Engineer: The target is a nuclear transport factor 2 family protein from Bacillales.

Target sequence: MNQITSETIKTADTWVEFSNQKNLERLSAVTAEKLALEGPKGTGVINHQELGEWMKRANLKLTTIKRYARGQFIVLEQTGTWLNDDDSVKGTGIVFTVFKIADGKVTFLARYDHDKDKAFEVSGLSDEDRIKSEPL

Starting nanobody: EVQLVESGGGVVQPGGSLRLSCAASGSISDILLMAWYRQAPGKQRELVALIRSTGSTNSADSVKGRFTISRVNAKDTVYLQMNSLRPEDTALYYCYMIGFVTDDADEYWGQGTLVTVSS

This is the structural model for those sequences.
């Protein structure tokens, strides 16, 4: 596994941890000033303030199950837990998060509910890119 | 400074075809994706189709099977082939691109080209 892929994995895991902590200051430090975002309704570019607002609306905790990575792209297969304002569980599900990483920062983010194939289409990754360091 | 210039819009009868094209006035670094959006009067702007640097494409359900997005690899040019046009496809169609300068995403919008489908 080359240095770029290793940095990609490390940055992605750090981003998820800071997102789960709701620590916007630390999250912003590992996110590009202008982040490309793709979702079901389209794609766009957001800043750190908009990222914070998006995270507050989603109120989502992510637990990573599997990683697929090559170069600057990573797909995380994750269990998502959506929370209400009082921290009660609103819902759960499997999500696939796609990141592009450059210079230790997330530059592109997309998330797909239950749609592994779409995540692979977006990232150009496949099952061959599975990172085997995770416990089962 | 970089401008996206659309062309190919016009008036067409239902069942007709149009091909939209879009070119950048300069170079766009490290393109992530190219897309077409549309906005009908009184409606929100919506994604019509996109093509990614990986070659993969998406289309809105409302145009799937009728519209095809494509790009020219040697240029920052994107096309939308629109077949079997319907009155509900009437809208202002915008070209959109995302590219990266270092680690920051830059987005680019065209001014729009009008497509009118009327009998």
């Amino acid at each position: 596994m080359n240095q770029i892929t290793s940095e990609t994995i490390k940055t992605a895991d750090t981003w998820v941890e800071f997102s789960n902590q709701k620590n916007l200051e630390r999250l912003s430090a590992v996110t590009a000033e202008k982040l490309a975002l793709e979702g079901p309704k389209g794609t766009g570019v957001i800043n750190h303030q908009e990222l914070g607002e998006w995270m507050k609306r989603a109120n989502l905790k992510l637990t990573t199950i599997k990683r697929y990575a090559r170069g600057q792209f990573i797909v995380l297969e994750q269990t998502g837990t959506w929370l209400n304002d009082d921290d009660s569980v609103k819902g759960t599900g499997i999500v696939f998060t796609v990141f592009k990483i450059a210079d230790g920062k997330v530059t592109f983010l997309a998330r797909y509910d239950h749609d592994k194939d779409k995540a692979f289409e977006v990232s150009g990754l496949s099952d061959e890119d599975r990172i085997k360091s995770e416990p089962l | 400074e970089v401008q996206l210039v659309e062309s190919g819009g016009g008036v067409v009868q239902p069942g007709g075809s149009l091909r939209l094209s879009c070119a950048a006035s300069g170079s766009i670094s490290d393109i992530l994706l190219m897309a077409w959006y549309r906005q009908a009067p009184g409606k929100q702007r919506e994604l019509v189709a996109l093509i990614r640097s990986t070659g993969s494409t998406n289309s809105a359900d409302s145009v799937k099977g009728r519209f095809t997005i494509s790009r020219v690899n040697a240029k920052d040019t994107v096309y939308l082939q629109m077949n079997s046009l319907r009155p509900e496809d009437t809208a202002l169609y915008y070209c959109y691109m995302i590219g990266f300068v270092t680690d920051d995403a830059d987005e680019y919008w065209g001014q729009g080209t009008l497509v009118t489908v009327s009998s």

All structures and binding effects here are computed, and none has been tested experimentally.

With each chain numbered sequentially, what happens on swapping the binder's isoleucine 98 to threonine, in CDR3?

Analyst: The variant is predicted to bind much more weakly. Ile98 rests against target Gly44 and Val45, and with threonine no reliable binding pose emerges. A smaller, polar side chain probably covers that stretch of strand poorly. The starting design remains the reference, our best so far.

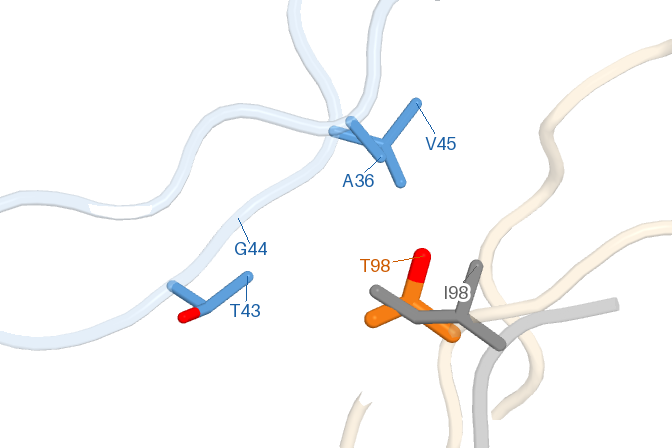
Isoleucine 98 to threonine near target Gly44 and Val45, with the old side chain gray, the new one orange and target residues blue. Each close-up shows one of several predicted models, with close polar atoms joined by dashes; the text counts only contacts that most of the models share.

Engineer: What about arginine 52 to phenylalanine in CDR2, with phenylalanine 100 to tyrosine in CDR3?

Analyst: This pair is predicted to bind more tightly and becomes the reference. Phe52 gives up arginine's salt bridge to target Glu38 and its proximity to the like-charged Lys118, and lies against Glu38, Phe108 and Val122. Binder Tyr100 loses contact with target Ala36, keeps Lys100 and Thr107, and adds a hydrogen bond to the Thr107 backbone. Binder Thr54 and Ser56 also gain hydrogen bonds. Either swap could be responsible.

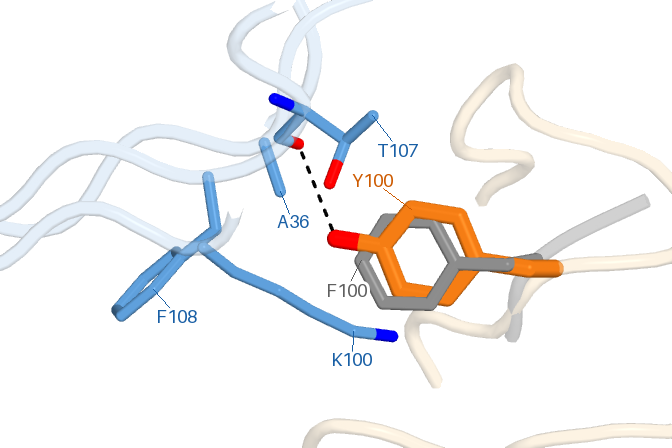
Phenylalanine 100 to tyrosine, beside target Ala36, Lys100 and Thr107.

Engineer: How do leucine 50 to valine and phenylalanine 52 to valine fare, both in CDR2?

Analyst: Predicted binding is far weaker. Leu50 only grazes target Thr43, while Phe52 meets Glu38, Phe108 and Val122. The variant cannot be placed with confidence, perhaps because the short valines leave a gap.

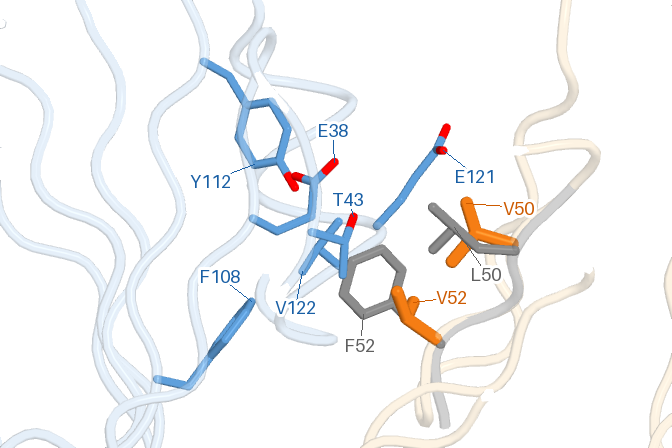
Leucine 50 and phenylalanine 52 to valine, overlaid on the reference pose near target Glu38, Thr43 and Val122.

Engineer: And leucine 32 to aspartate, in CDR1?

Analyst: That is expected to bind much more weakly. Leu32 leans on target Phe108, and the aspartate variant has no dependable pose. Burying a carboxylate against an aromatic ring likely costs hydration and returns little.

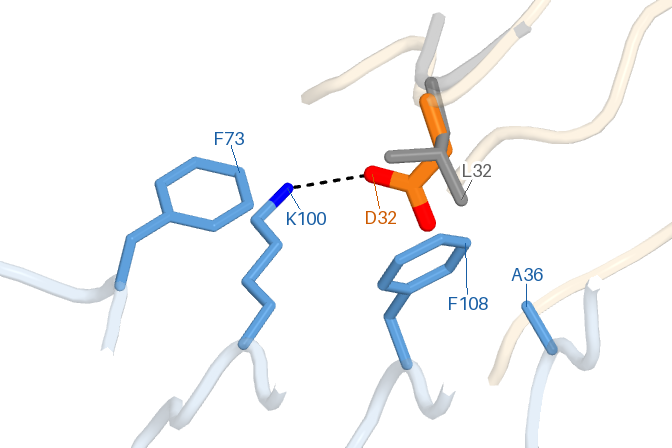
Leucine 32 to aspartate, near target Phe73 and Phe108.

Engineer: What does isoleucine 98 to threonine do in the current reference?

Analyst: Again, it is predicted to bind far more weakly. Here Ile98 touches target Ala36 as well as Gly44 and Val45. Threonine leaves the pose uncertain in both backgrounds, suggesting that this patch needs nonpolar cover.

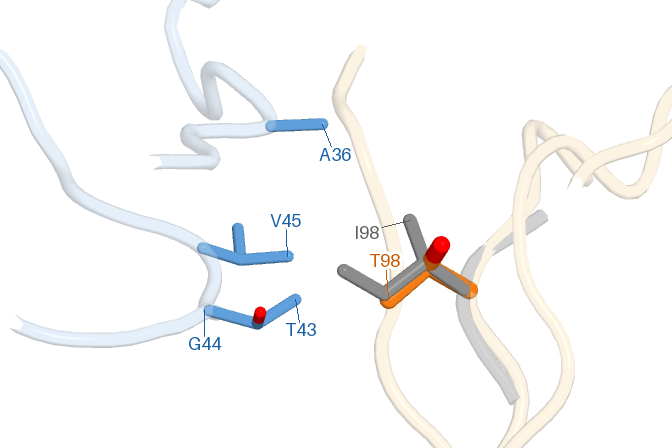
Isoleucine 98 to threonine, overlaid on the reference pose by target Ala36, Gly44 and Val45.

Engineer: Suppose the swap is alanine 105 to phenylalanine, in CDR3?

Analyst: Modelled binding weakens sharply. Ala105 sits against target Ala36 and Val45 while its backbone hydrogen-bonds to that of Lys34. No convincing complex forms with phenylalanine, plausibly because such closely paired backbones leave no room for a ring.

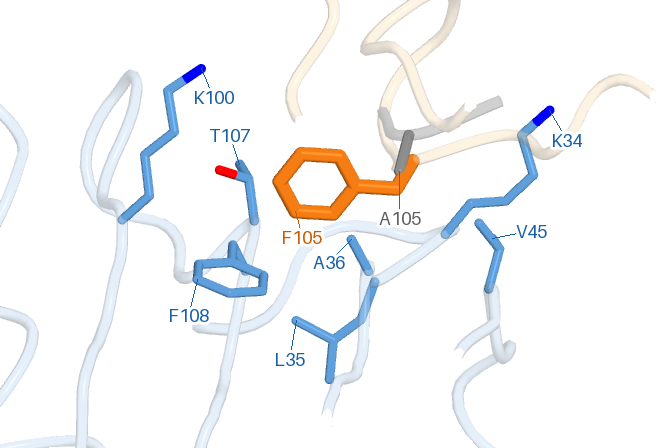
Alanine 105 to phenylalanine, overlaid on the reference pose by target Lys34, Ala36 and Val45.

Engineer: What comes of leucine 33 to serine in CDR1, plus phenylalanine 52 to isoleucine?

Analyst: Together they are predicted to bind much more weakly, with no settled pose. Leu33 covers target Thr43, and Phe52 spans Glu38, Phe108 and Val122. Both swaps remove nonpolar surface, which may explain it, though their effects cannot be separated.

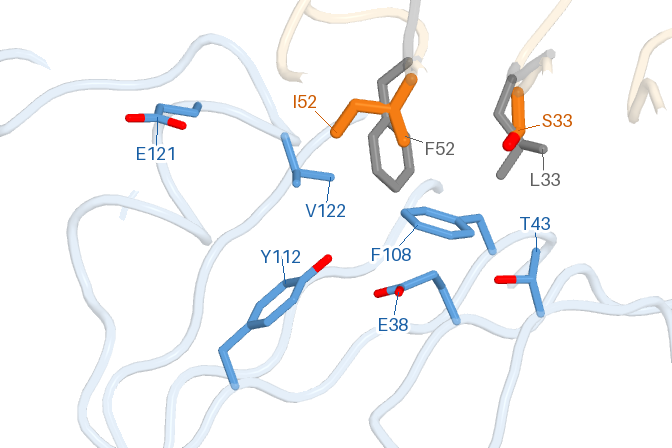
Leucine 33 to serine and phenylalanine 52 to isoleucine, overlaid on the reference pose near target Glu38, Thr43 and Phe108.

Engineer: How about isoleucine 98 to arginine?

Analyst: Much weaker binding is predicted. Isoleucine's partners, target Ala36, Gly44 and Val45, offer no charge to balance arginine. The variant's placement is unreliable, which fits the apparent preference for a compact hydrophobic residue here.

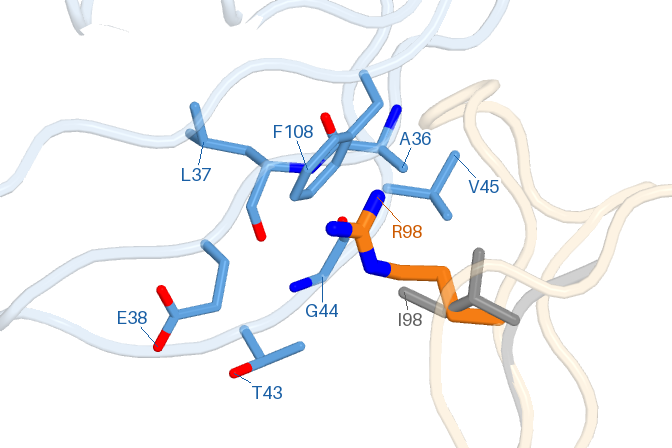
Isoleucine 98 to arginine, overlaid on the reference pose near target Ala36, Gly44 and Val45.

Engineer: This step takes tyrosine 96 to histidine and tyrosine 100 to serine, both in CDR3. What follows?

Analyst: The design is expected to bind far more weakly, and its pose is unresolved. Tyr96 only brushes target Thr43 through Val45, whereas Tyr100 lies against target Lys100 and Thr107 and bonds to the latter's backbone. Serine probably cannot reach that far, but histidine may contribute too.

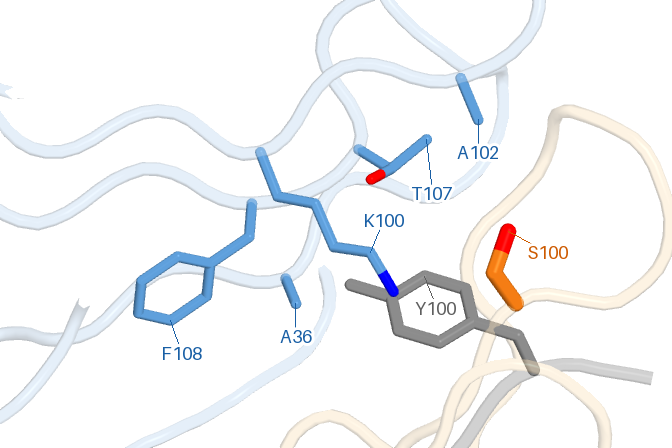
Tyrosine 100 to serine, beside target Lys100 and Thr107.

Engineer: What about leucine 33 to isoleucine, phenylalanine 52 to arginine and, also in CDR2, asparagine 58 to aspartate?

Analyst: The combination is predicted to bind more tightly, so all three enter the reference. Ile33 keeps target Thr43 and adds Glu38. Arg52 loses Phe108 but restores the Glu38 salt bridge, and Asp58 turns a hydrogen bond with Lys118 into another. Each also lies near a like charge, so the four charges may balance as a network. Binder Thr54 gains target Ser123, while binder Ser56 and Thr57 lose their bonds to Lys118. No single swap can take the credit.

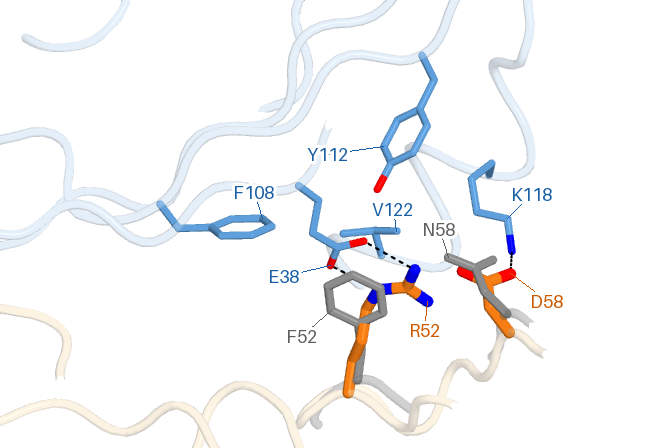
Phenylalanine 52 to arginine and asparagine 58 to aspartate, with target Glu38, Lys118 and Val122.

Engineer: And tyrosine 100 to histidine?

Analyst: It is predicted to bind much more weakly. His100 makes a hydrogen bond to target Lys100 but gives up tyrosine's packing and its bond to the Thr107 backbone. Binder Thr54 and Asp103 also lose contacts. The new bond apparently cannot replace the larger ring's fit.

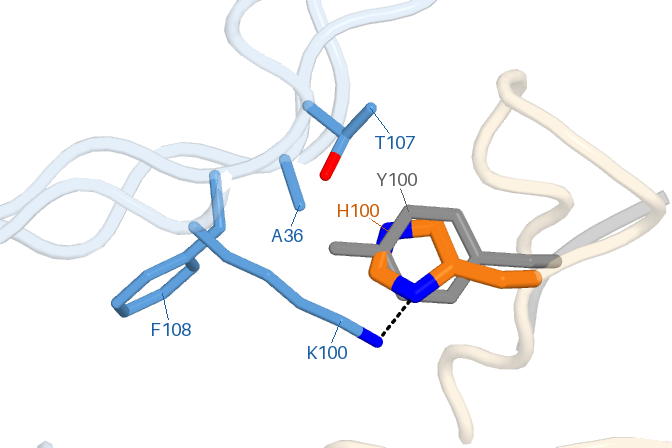
Tyrosine 100 to histidine, beside target Lys100 and Thr107.

Engineer: What happens with isoleucine 33 to leucine, threonine 57 to aspartate in CDR2, and alanine 105 to serine?

Analyst: Computed binding is far weaker, without a trustworthy pose. In the reference, Ile33 meets target Glu38 and Thr43, Thr57 hardly reaches Lys118, and Ala105 fits against Ala36 and Val45. A hydroxyl may suit that snug spot badly, but any of the swaps could be at fault.

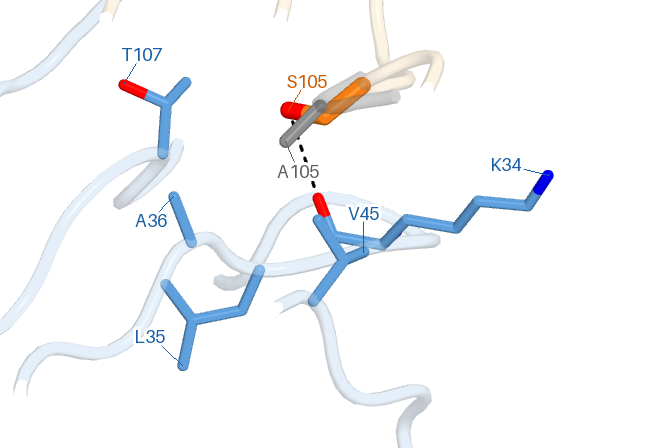
Alanine 105 to serine, near target Lys34, Ala36 and Val45.

Engineer: How does tyrosine 100 to phenylalanine do alone?

Analyst: That variant is predicted to bind more weakly. Phe100 still touches target Thr107 but loses the backbone hydrogen bond and the contact with target Lys100. Only the hydroxyl differs, so this step suggests that it helps anchor the ring. Tyrosine stays.

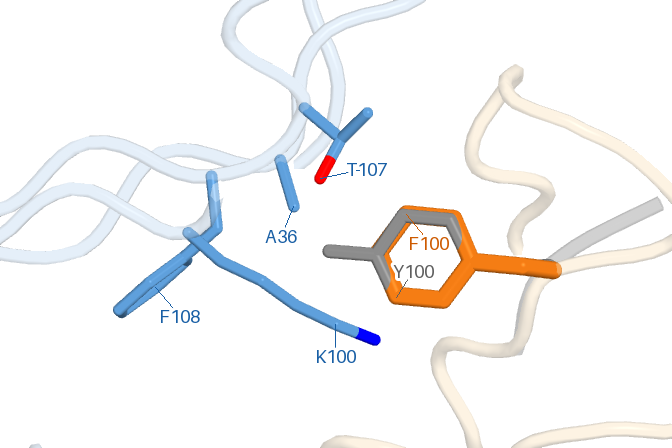
Tyrosine 100 to phenylalanine, beside target Lys100 and Thr107.

Engineer: Take three CDR3 swaps: isoleucine 98 to tryptophan, tyrosine 100 to asparagine and aspartate 104 to valine. The result?

Analyst: The prediction is much weaker binding, with no clear docking arrangement. Besides replacing the residues that meet target Val45 and Thr107, this removes the carboxylate of Asp104, which hydrogen-bonds to the backbone of target Glu33 and Lys34. Crowding by tryptophan and lost hydrogen bonds are both plausible causes.

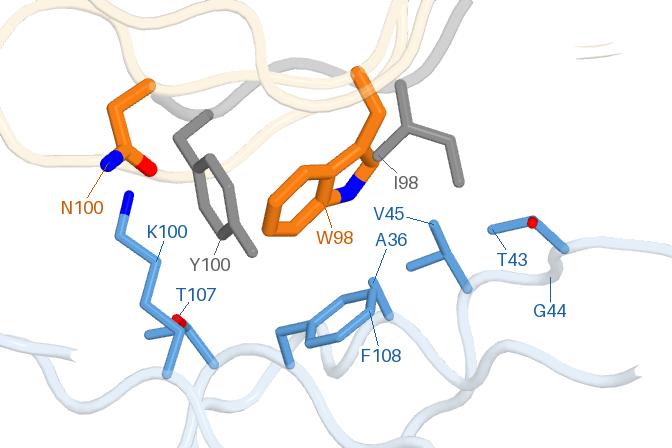
Isoleucine 98 to tryptophan and tyrosine 100 to asparagine, near target Gly44, Val45, Lys100 and Thr107.

Engineer: What of serine 56 to aspartate in CDR2, aspartate 58 to leucine and aspartate 104 to phenylalanine?

Analyst: This design is expected to bind far more weakly and cannot be positioned reliably. Ser56 lies against target Glu121, where aspartate could be repelled. Leucine cannot keep the salt bridge to Lys118, nor can a phenyl ring replace the bonds to Glu33 and Lys34. Their separate costs are unknown.

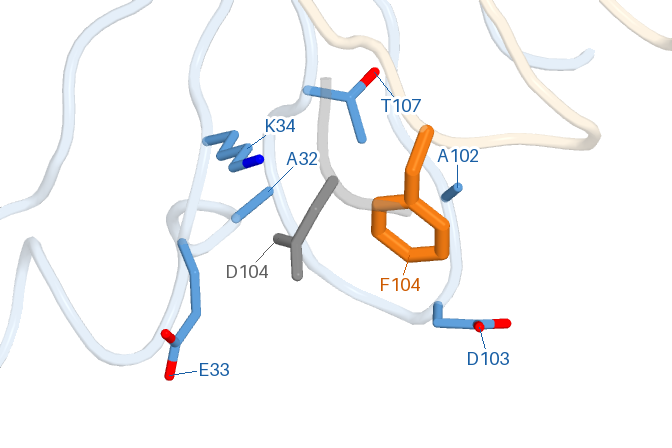
Aspartate 104 to phenylalanine, near target Glu33 and Lys34.

Engineer: And aspartate 106 to lysine, in CDR3?

Analyst: It is predicted to bind more tightly and becomes the reference. Asp106 forms a salt bridge with target Lys34, whereas Lys106 makes no lasting contact with the target. The contacts do not explain the gain.

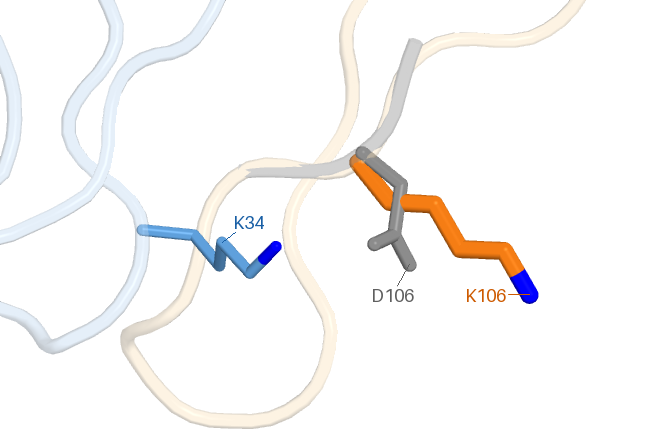
Aspartate 106 to lysine, beside target Lys34.

Engineer: How about aspartate 58 to serine with tyrosine 100 to leucine?

Analyst: Modelled binding is much weaker, so the reference stands. Ser58 only skims target Lys118, and Leu100 keeps just the packing against Thr107. Contacts shift elsewhere too, with binder Leu32 moving from target Phe108 to Lys100. Losing the salt bridge and tyrosine's hydrogen bond together is a likely cause.

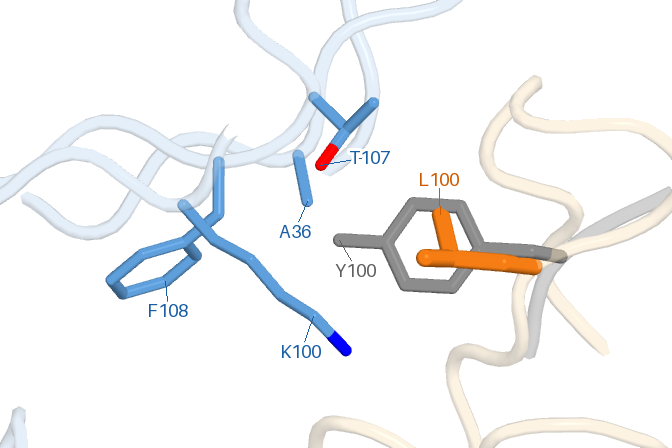
Tyrosine 100 to leucine, near target Lys100, Thr107 and Phe108.

Engineer: Which design is best overall?

Analyst: The one carrying leucine 33 to isoleucine, asparagine 58 to aspartate, phenylalanine 100 to tyrosine and aspartate 106 to lysine, with its original Arg52 restored. It is predicted to bind far more tightly than the start, through a confidently modelled interface.

Final sequence: EVQLVESGGGVVQPGGSLRLSCAASGSISDILIMAWYRQAPGKQRELVALIRSTGSTDSADSVKGRFTISRVNAKDTVYLQMNSLRPEDTALYYCYMIGYVTDDAKEYWGQGTLVTVSS

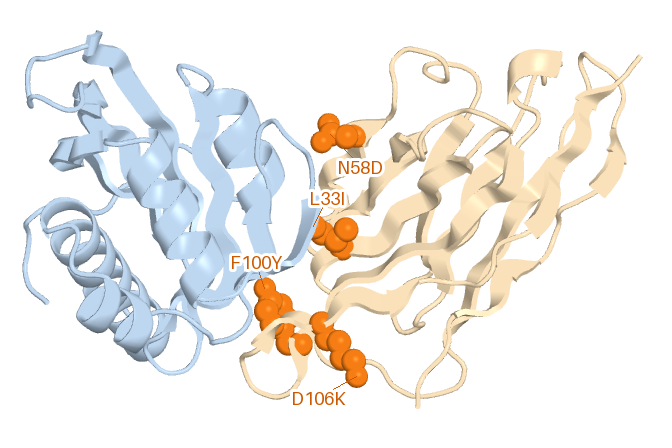
The whole final complex, with the target pale blue, the binder pale orange and side chains that differ from the start as orange spheres.

Engineer: So what does this target want from a binder?

Analyst: The predictions favor closely fitted nonpolar residues along its strands: binder Leu32 on target Phe108, Ile98 on Gly44 and Val45, and a small Ala105 against Ala36 and Val45. They also favor hydrogen bonds to the target's backbone, from binder Tyr100 to Thr107, Asp104 to Glu33 and Lys34, and Thr54 and Ser56 around Glu121. Binder Arg52 and Asp58 complement target Glu38 and Lys118, with Ile33 alongside, though those three are supported only as a group. At binder position 106, lysine is preferred to aspartate despite the lost salt bridge.

They argue against aspartate at binder position 32, polar or charged residues at 98, bulk at 105, and giving up either the ring or the hydroxyl of Tyr100.